Our starting design is a 112-residue nanobody that sits across a helix and the neighbouring strands of its target, a PIG-L family deacetylase from Oscillospiraceae. Every structure here, and every effect on binding, is computed rather than measured.

The target sequence is: MSEPLRAMMIGAHPDDVDICTCGITKRLVSKGCIVRFVSMTTGNAGHQTMRGEELIKTRVAEAQKSAAYLGATYEILPFDDGRLTPSLEARETLMRTIRNFKPDVIFTNRACDYHPDHRATGQLVQDCSYLMGVPAICPDTPVLRKTPTILYWADGFTDPKPFRSDFARPADDDRETLFHVECCHASQFLDWLPWADDHVDLAGKTHEERVEYLRSTFNWDRGDVDEDVLACLTRQYGAEFAKTVRFAESWQVSEYGAPVSDALKELLIGLD

The starting nanobody is: EVQLVESGGGLVQAGGSLRLSCVASGITISNNQVAWYRQPPGNERDWVATIILSITVYADSVKGRFTVSRDNAKNTLYLQMNSLEPEDTATYYCWDNKHDIWGQGTLVTVSS

Co-folded model of the target and the binder:
């Protein structure tokens, strides 16, 4: 009897991993896999007026609701939002986190990103990849003798290099799941982000009114499959199937992680 | 052997109180993040409460009624449950994020 696959999704802020991996998380959990979410920061700068311990309490509660809905657990590391650097302290904290969980696969963002915390997170995961097998480094935790596979979730950045979809999976059945996950992060999707990005102030609105606002702006049917993802789906499933896909999750394999095993590939792209 | 052992469950009438304990052995319970979860009969496991960075956070369904705490000297996590309702009937589990381990659970039954 083999042990269940262990997946760790690593992001910079509470909501990053939930939003970016909700479909694959749902699938992995349904297959009996163990999923751990990690936020490098507490998210304590992500609001127009809420600050400090109040914001941390709010973001942690939202993250736990989201993880419970998806069947994952959520670890939140103590670094400050907007201030994450690929420091020795951050690297050693992340390395201990990885070694203690013992993932078979890590999902994270590329270091090619608009947000400095995202770039730092991507670099920190890369920095850990070789060093997690070195016993002299962080000797208070057992080495990880088998390097995990590292997958980058999709992004739209091109400088210095465009995202490459090595694997893609239909996500058309995951739209309600993603919507629910966004609603879990109420301080973000029902408050902060409308204010910051849409210039809409939802203060004074009821929870139901805020949810209706999000429902009205959410991408239910416009799709997100671009040329790169379509080509990937075509290679995997053939052109007739690929043309039917409106939404997809896609991944780029990191050269710093282990090769994708046949078992992992089946989880990523297998059709039931 | 590394394990978490929950205790303090039992049968209680609605409006009553119970205090659950979670004792770690073979490890020091996490200073970063520890939590209580519960699984109602025939339902999925729900998050109840978390201690993270000395901050306590609660699910909406238990806020104001439940208090989570930690005694580092005893290597123990606690859940004080007051004003219990029949909907609180579940098996309660503790979880330690650092070691990714769960206890075996302790059953709480709240009668109407």
């Amino acid at each position: 009897m083999s042990e269940p696959l262990r997946a760790m999704m690593i992001g910079a802020h509470p909501d990053d991993v939930d939003i970016c991996t909700c479909g694959i998380t749902k699938r992995l959990v349904s297959k009996g896999c163990i999923v751990r979410f990690v936020s490098m920061t507490t998210g304590n700068a992500g609001h127009q007026t809420m600050r400090g311990e109040e914001l941390i309490k709010t973001r942690v509660a939202e993250a736990q609701k989201s993880a419970a809905y998806l069947g994952a657990t959520y670890e939140i590391l103590p670094f400050d939002d907007g201030r994450l650097t690929p420091s020795l302290e951050a690297r050693e904290t992340l390395m201990r986190t990885i070694r203690n969980f013992k993932p078979d696969v890590i999902f994270t963002n590329r270091a090619c990103d608009y947000h400095p915390d995202h770039r730092a997170t991507g670099q920190l995961v890369q920095d850990c990849s070789y060093l997690m097998g070195v016993p002299a480094i962080c000797p208070d935790t057992p080495v990880l003798r088998k390097t995990p596979t590292i997958l980058y979730w999709a992004d739209g950045f091109t400088d210095p290099k465009p995202f490459r979809s090595d694997f893609a999976r239909p996500a058309d059945d995951d739209r309600e799941t993603l919507f629910h996950v966004e609603c879990c992060h109420a301080s973000q999707f029902l408050d902060w982000l409308p204010w910051a990005d849409d210039h809409v102030d939802l203060a004074g609105k009821t929870h139901e009114e805020r949810v209706e606002y999000l429902r009205s702006t959410f991408n239910w049917d416009r799709g997100d499959v671009d040329e790169d993802v379509l080509a990937c789906l075509t290679r995997q499933y053939g052109a007739e199937f690929a043309k039917t896909v409106r939404f997809a999750e896609s991944w780029q394999v990191s050269e710093y992680g282990a090769p994708v095993s046949d078992a992992l590939k089946e989880l990523l792209i297998g059709l039931d | 052997e590394v394990q978490l052992v929950e205790s303090g469950g039992g049968l209680v009438q609605a409006g009553g109180s119970l205090r659950l304990s979670c004792v770690a052995s073979g490890i020091t319970i996490s200073n970063n993040q520890v939590a209580w979860y519960r699984q109602p009969p025939g339902n999925e496991r729900d998050w109840v409460a978390t201690i993270i960075l000395s901050i306590t956070v609660y699910a909406d369904s238990v806020k104001g009624r439940f208090t989570v705490s930690r005694d580092n000297a005893k290597n123990t996590l606690y859940l004080q449950m007051n004003s219990l309702e029949p909907e609180d009937t579940a098996t309660y589990y503790c979880w330690d994020n650092k070691h990714d381990i769960w206890g075996q659970g302790t059953l709480v039954t709240v009668s109407s």

The binder's CDR2 covers the helix. Its I52 rests on target V60 and I76, its L53 on P78, its I55 on E53, I56 and K57, and its V57 on V60 and A61. From the framework, W47 lies against target A61 and Q64, W102 meets T73, and D60 pairs with K65. In CDR1, Q33 hydrogen-bonds to the target backbone at Y74 and I76. CDR3 takes a charged patch on the strands, where W95 leans on target R36, N97 hydrogen-bonds to E75, and D100 forms salt bridges with R6 and R36 while touching F101.

Each candidate is made from the best design so far, which we call the parent, and is compared with it.

We begin with I52->D/N97->D, which is predicted to diminish binding sharply. The candidate has no reliable pose, so we can reason only from the parent. One new carboxylate would face the hydrophobic target residues V60 and I76, and the other would face the like charge of target E75. Either could be costly, and we cannot separate them.

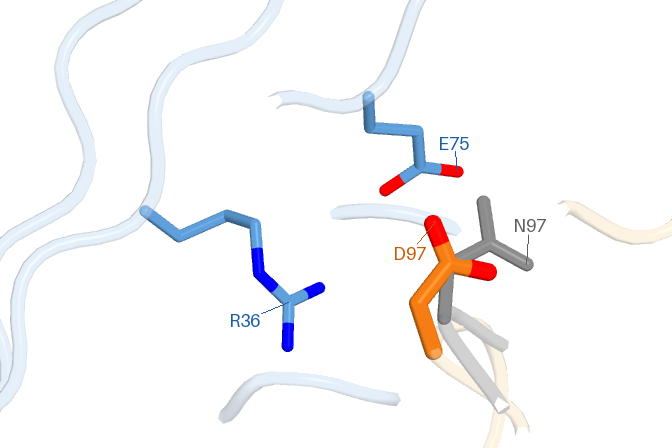
The binder's N97->D change is shown near target R36 and E75, with the old side chain gray, the new one orange and target residues blue. Only one of the repeated predictions is pictured each time, with dashes for its possible hydrogen bonds; some don't hold up in repeat predictions, and the text doesn't count them.

Next comes V57->I/D100->S, and predicted binding falls steeply. This candidate also fails to settle convincingly on the target. Serine cannot make the aspartate's salt bridges to target R6 and R36, and isoleucine may crowd the helix at target V60 and A61.

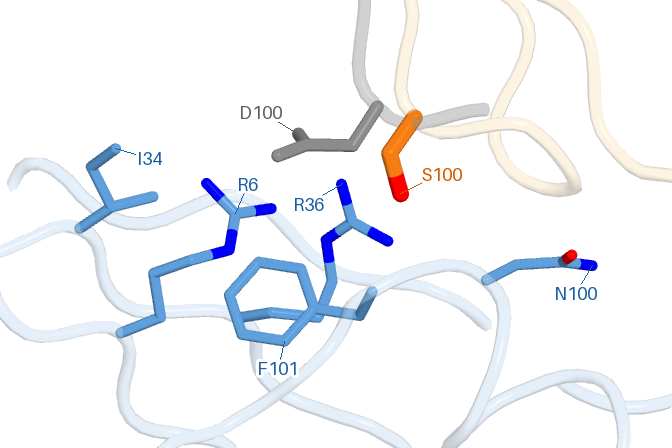
The binder's D100->S change is shown with target R6, I34, R36, N100 and F101.

T56->V, in CDR2, is predicted to leave binding about where it was. Threonine and valine are similar in size, and both only graze target K57. Elsewhere, hydrogen bonds to target Y74 and E75 and the contact with T73 drop out, with no evident cost. The starting design remains the parent.

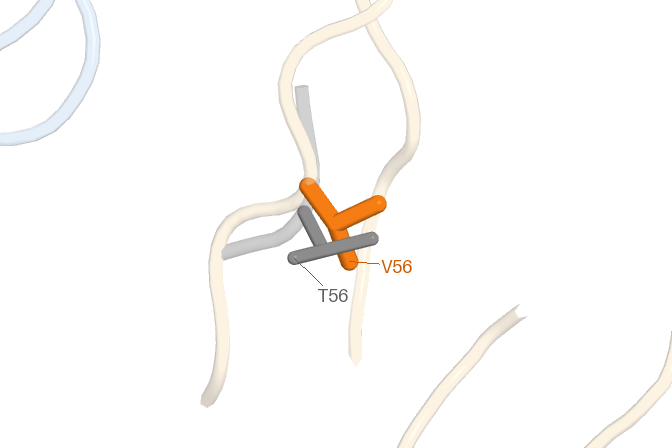
The binder's T56->V change is shown, with no target residue near enough to draw.

Now take I52->V/T56->D, a pair predicted to boost binding greatly. The shorter valine draws back from target V60 and I76, and the aspartate only brushes target K57. Meanwhile binder T50 settles against target Q64, binder N97 gains a hydrogen bond to target R36, and binder W102 leaves target T73. A negative charge near the lysine plausibly helps, though these contacts do not fully explain so large a gain. Both changes are carried forward.

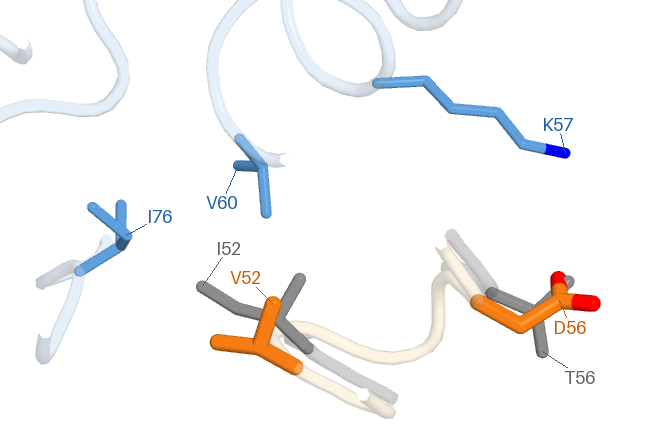
The binder's I52->V/T56->D changes are shown with target K57, V60 and I76.

In CDR3, H99->E is predicted to boost binding. Neither residue holds a steady contact with the target in this comparison, and the contacts just gained by binder T50 and N97 disappear. Longer-range attraction to the target's basic patch is one possibility, but the contacts offer no explanation. E99 joins the parent.

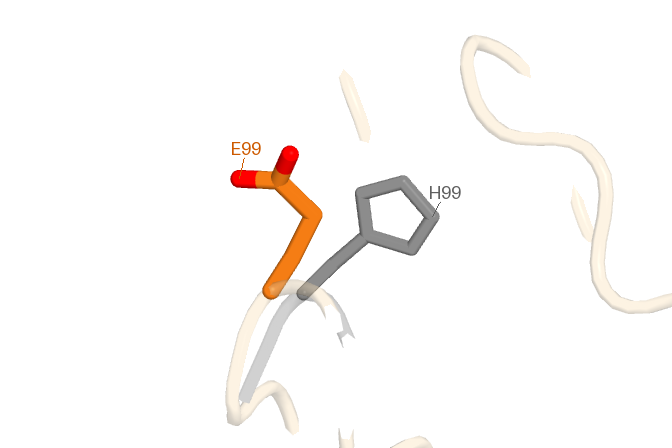
The binder's H99->E change is shown, with no target residue within drawing range.

With W95->F/D100->P, predicted binding is essentially unchanged. The smaller ring keeps target T73 but loses R36, and proline keeps target F101 while giving up the salt bridges. Binder N97 stops packing against target E75, and the backbone of binder E99 picks up a hydrogen bond to target R6. That bond, or a loop stiffened by proline, may offset the losses. Neither change is kept.

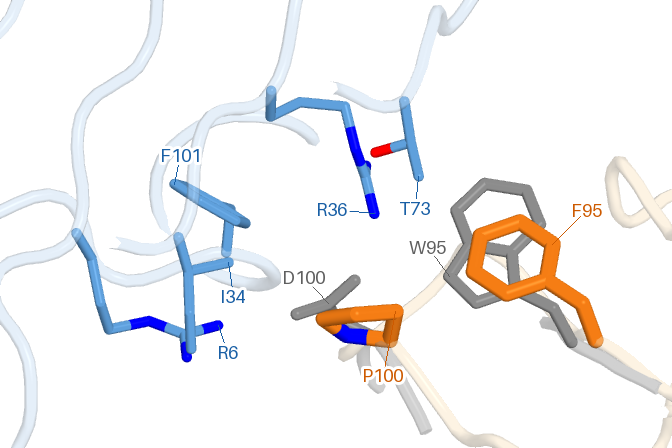
The binder's W95->F/D100->P changes are shown with target R6, I34, R36, T73 and F101.

V52->I/D56->T restores the original CDR2 and is predicted to diminish binding strongly. In the current parent, binder D56 forms a salt bridge with target K57, which threonine only skims. Isoleucine regains contact with target I76, while binder N97 loses a backbone hydrogen bond to target R36. The missing charge is a likely cause, although the two positions have again changed together.

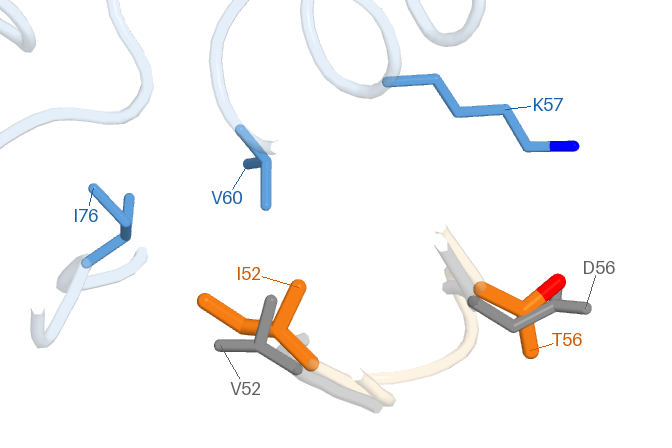
The binder's V52->I/D56->T changes are shown with target K57, V60 and I76.

For L53->K/V57->I/D100->N, the prediction is a large loss of binding. No dependable pose emerges. Lysine puts a charge where leucine lay against target L77 and P78, isoleucine adds bulk against the helix, and asparagine removes the charge that paired with target R6 and R36. Any of these could contribute.

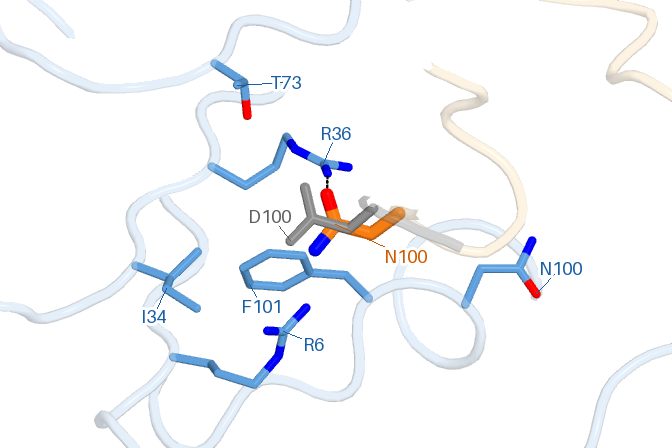
The binder's D100->N change is shown with target R6, I34, R36, T73, N100 and F101.

The candidate V52->L/I55->L/D56->E is expected to bind about as well as its parent. Binder L52 reaches both target V60 and I76, and binder L55 covers the same stretch of helix as isoleucine did. The glutamate makes only glancing contact with target K57, and binder D60 loses its salt bridge to target K65. So a larger residue can fit at position 52, and a negative charge at 56 may matter more than a fixed salt bridge. We stay with the parent.

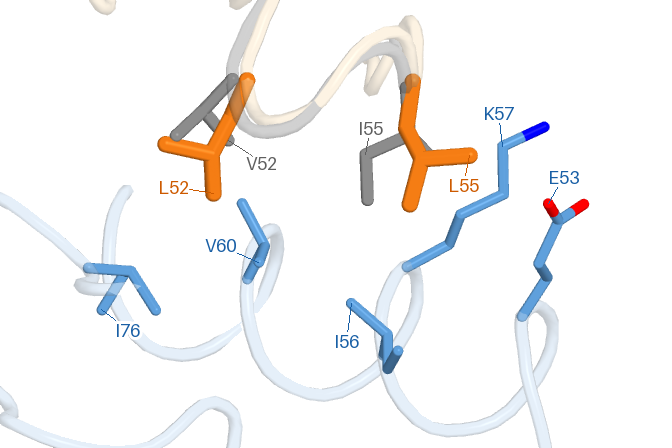
The binder's V52->L/I55->L changes are shown with target E53, I56, K57, V60 and I76.

On its own, V57->M is predicted to diminish binding severely. The parent's valine nestles against target K57, V60 and A61, and with methionine the binder can no longer be placed with confidence. The likely reading is that this spot has room only for a compact side chain. That also fits both candidates with isoleucine here, though they carry other changes.

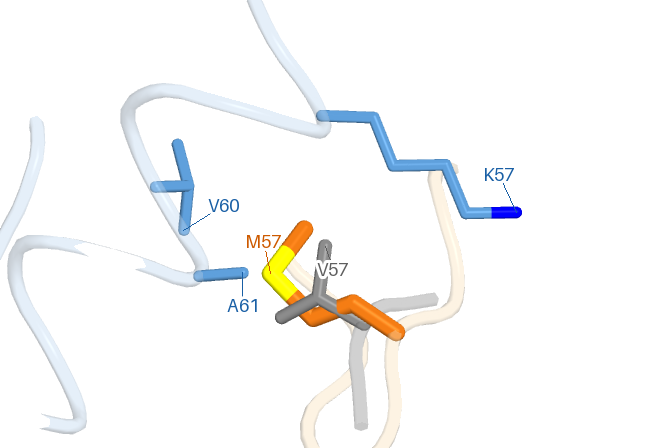
The binder's V57->M change is shown with target K57, V60 and A61.

Then we have T50->P/Y58->R/N97->L, for which computed binding is far weaker. There is no trustworthy pose to inspect. In the parent, binder T50 and Y58 hardly reach target Q64 and A61, whereas binder N97 hydrogen-bonds to target E75 and, through its backbone, to R36. Leucine cannot make the side-chain bond, proline may distort the start of CDR2, and arginine adds positive charge near a lysine-bearing helix. The blame could lie with any of them.

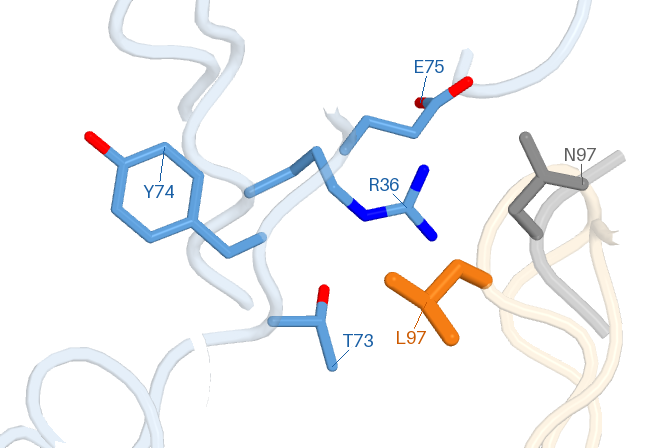
The binder's N97->L change is laid onto the earlier design's pose, beside target R36, T73, Y74 and E75.

D100->Q is predicted to diminish binding by a wide margin. Glutamine stays on target F101 and hydrogen-bonds to target R6 and the backbone of N100 and F101, but the salt bridges are gone. Although binder N97 gains a hydrogen bond to target R36, binder Q33, I55 and W95 lose contacts with target I76, E53 and R36, respectively. Neutral hydrogen bonds seem a poor substitute for charge here. The proline candidate suggests that the loss can be offset, but glutamine does not manage it.

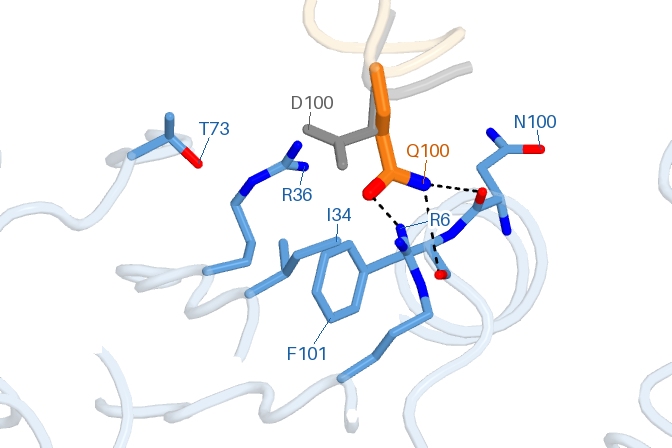
The binder's D100->Q change is shown with target R6, I34, R36, T73, N100 and F101.

Over in CDR1, S30->A makes no appreciable difference to predicted binding. Neither side chain has a lasting contact with the target, so the hydroxyl probably contributes little. The parent keeps its serine.

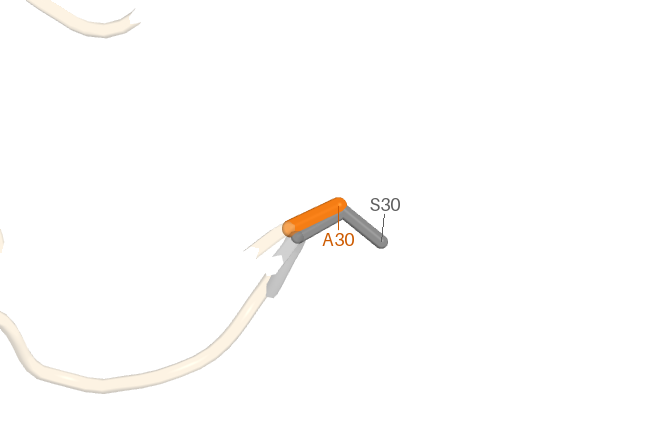
The binder's S30->A change is shown, with no target residue close enough to appear.

Together, N32->D/V34->T/I55->L are predicted to boost binding. The two CDR1 positions make no persistent target contact before or after, and leucine takes over isoleucine's place on target E53, I56 and K57. Binder D56 adds a backbone hydrogen bond to target K57, while the salt bridges from binder D60 to target K65 and binder D100 to target R6 are lost. CDR2 may sit a little differently, but no single change can take the credit. All three are kept.

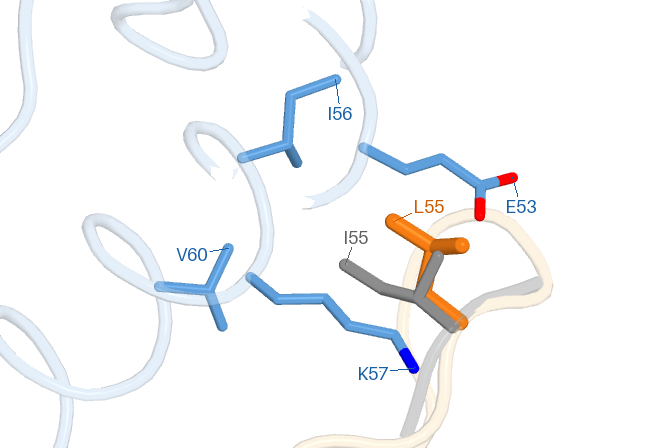
The binder's I55->L change is shown with target E53, I56, K57 and V60.

That candidate is the best overall. It carries N32->D/V34->T/I52->V/I55->L/T56->D/H99->E, has a confidently modelled interface, and is predicted to bind far better than the starting design.

Its sequence is: EVQLVESGGGLVQAGGSLRLSCVASGITISNDQTAWYRQPPGNERDWVATIVLSLDVYADSVKGRFTVSRDNAKNTLYLQMNSLEPEDTATYYCWDNKEDIWGQGTLVTVSS

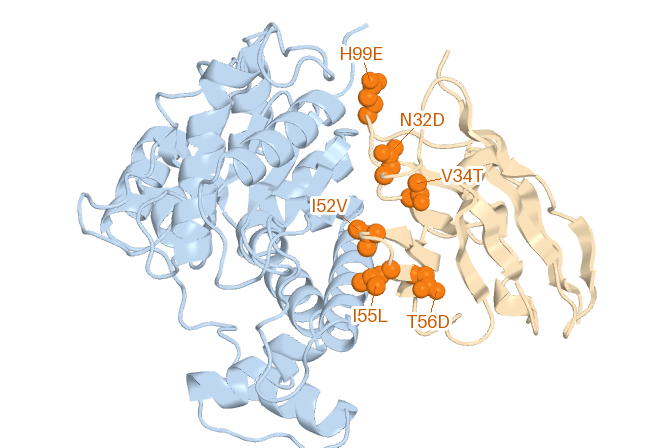
The whole final complex is shown with the target pale blue, the binder pale orange and the side chains that differ from the start as orange spheres.

So what does this target want from a binder? Along the helix, the predictions favor a hydrophobic surface built from W47, a compact valine at 57, and aliphatic residues at 52, 53 and 55, with some latitude at 52 and 55. They also favor an acid at binder position 56, beside target K57. The largest predicted gain comes with aspartate there and valine at 52 together.

On the strands, the favored design keeps Q33 for the target backbone, a neutral hydrogen-bonding N97 for target E75, and aromatic W95 and W102 over target T73. Its CDR3 is acidic. Binder D100 pairs with target R36, and in the final model binder E99 forms a salt bridge with target K102 and backbone hydrogen bonds with target R6 and N100.

The predictions argue against a longer side chain at binder position 57 and against a neutral polar residue at 100. Less certainly, because those changes come in combination, they also argue against putting charge on hydrophobic positions 52 and 53, or replacing N97 with an acidic or nonpolar residue.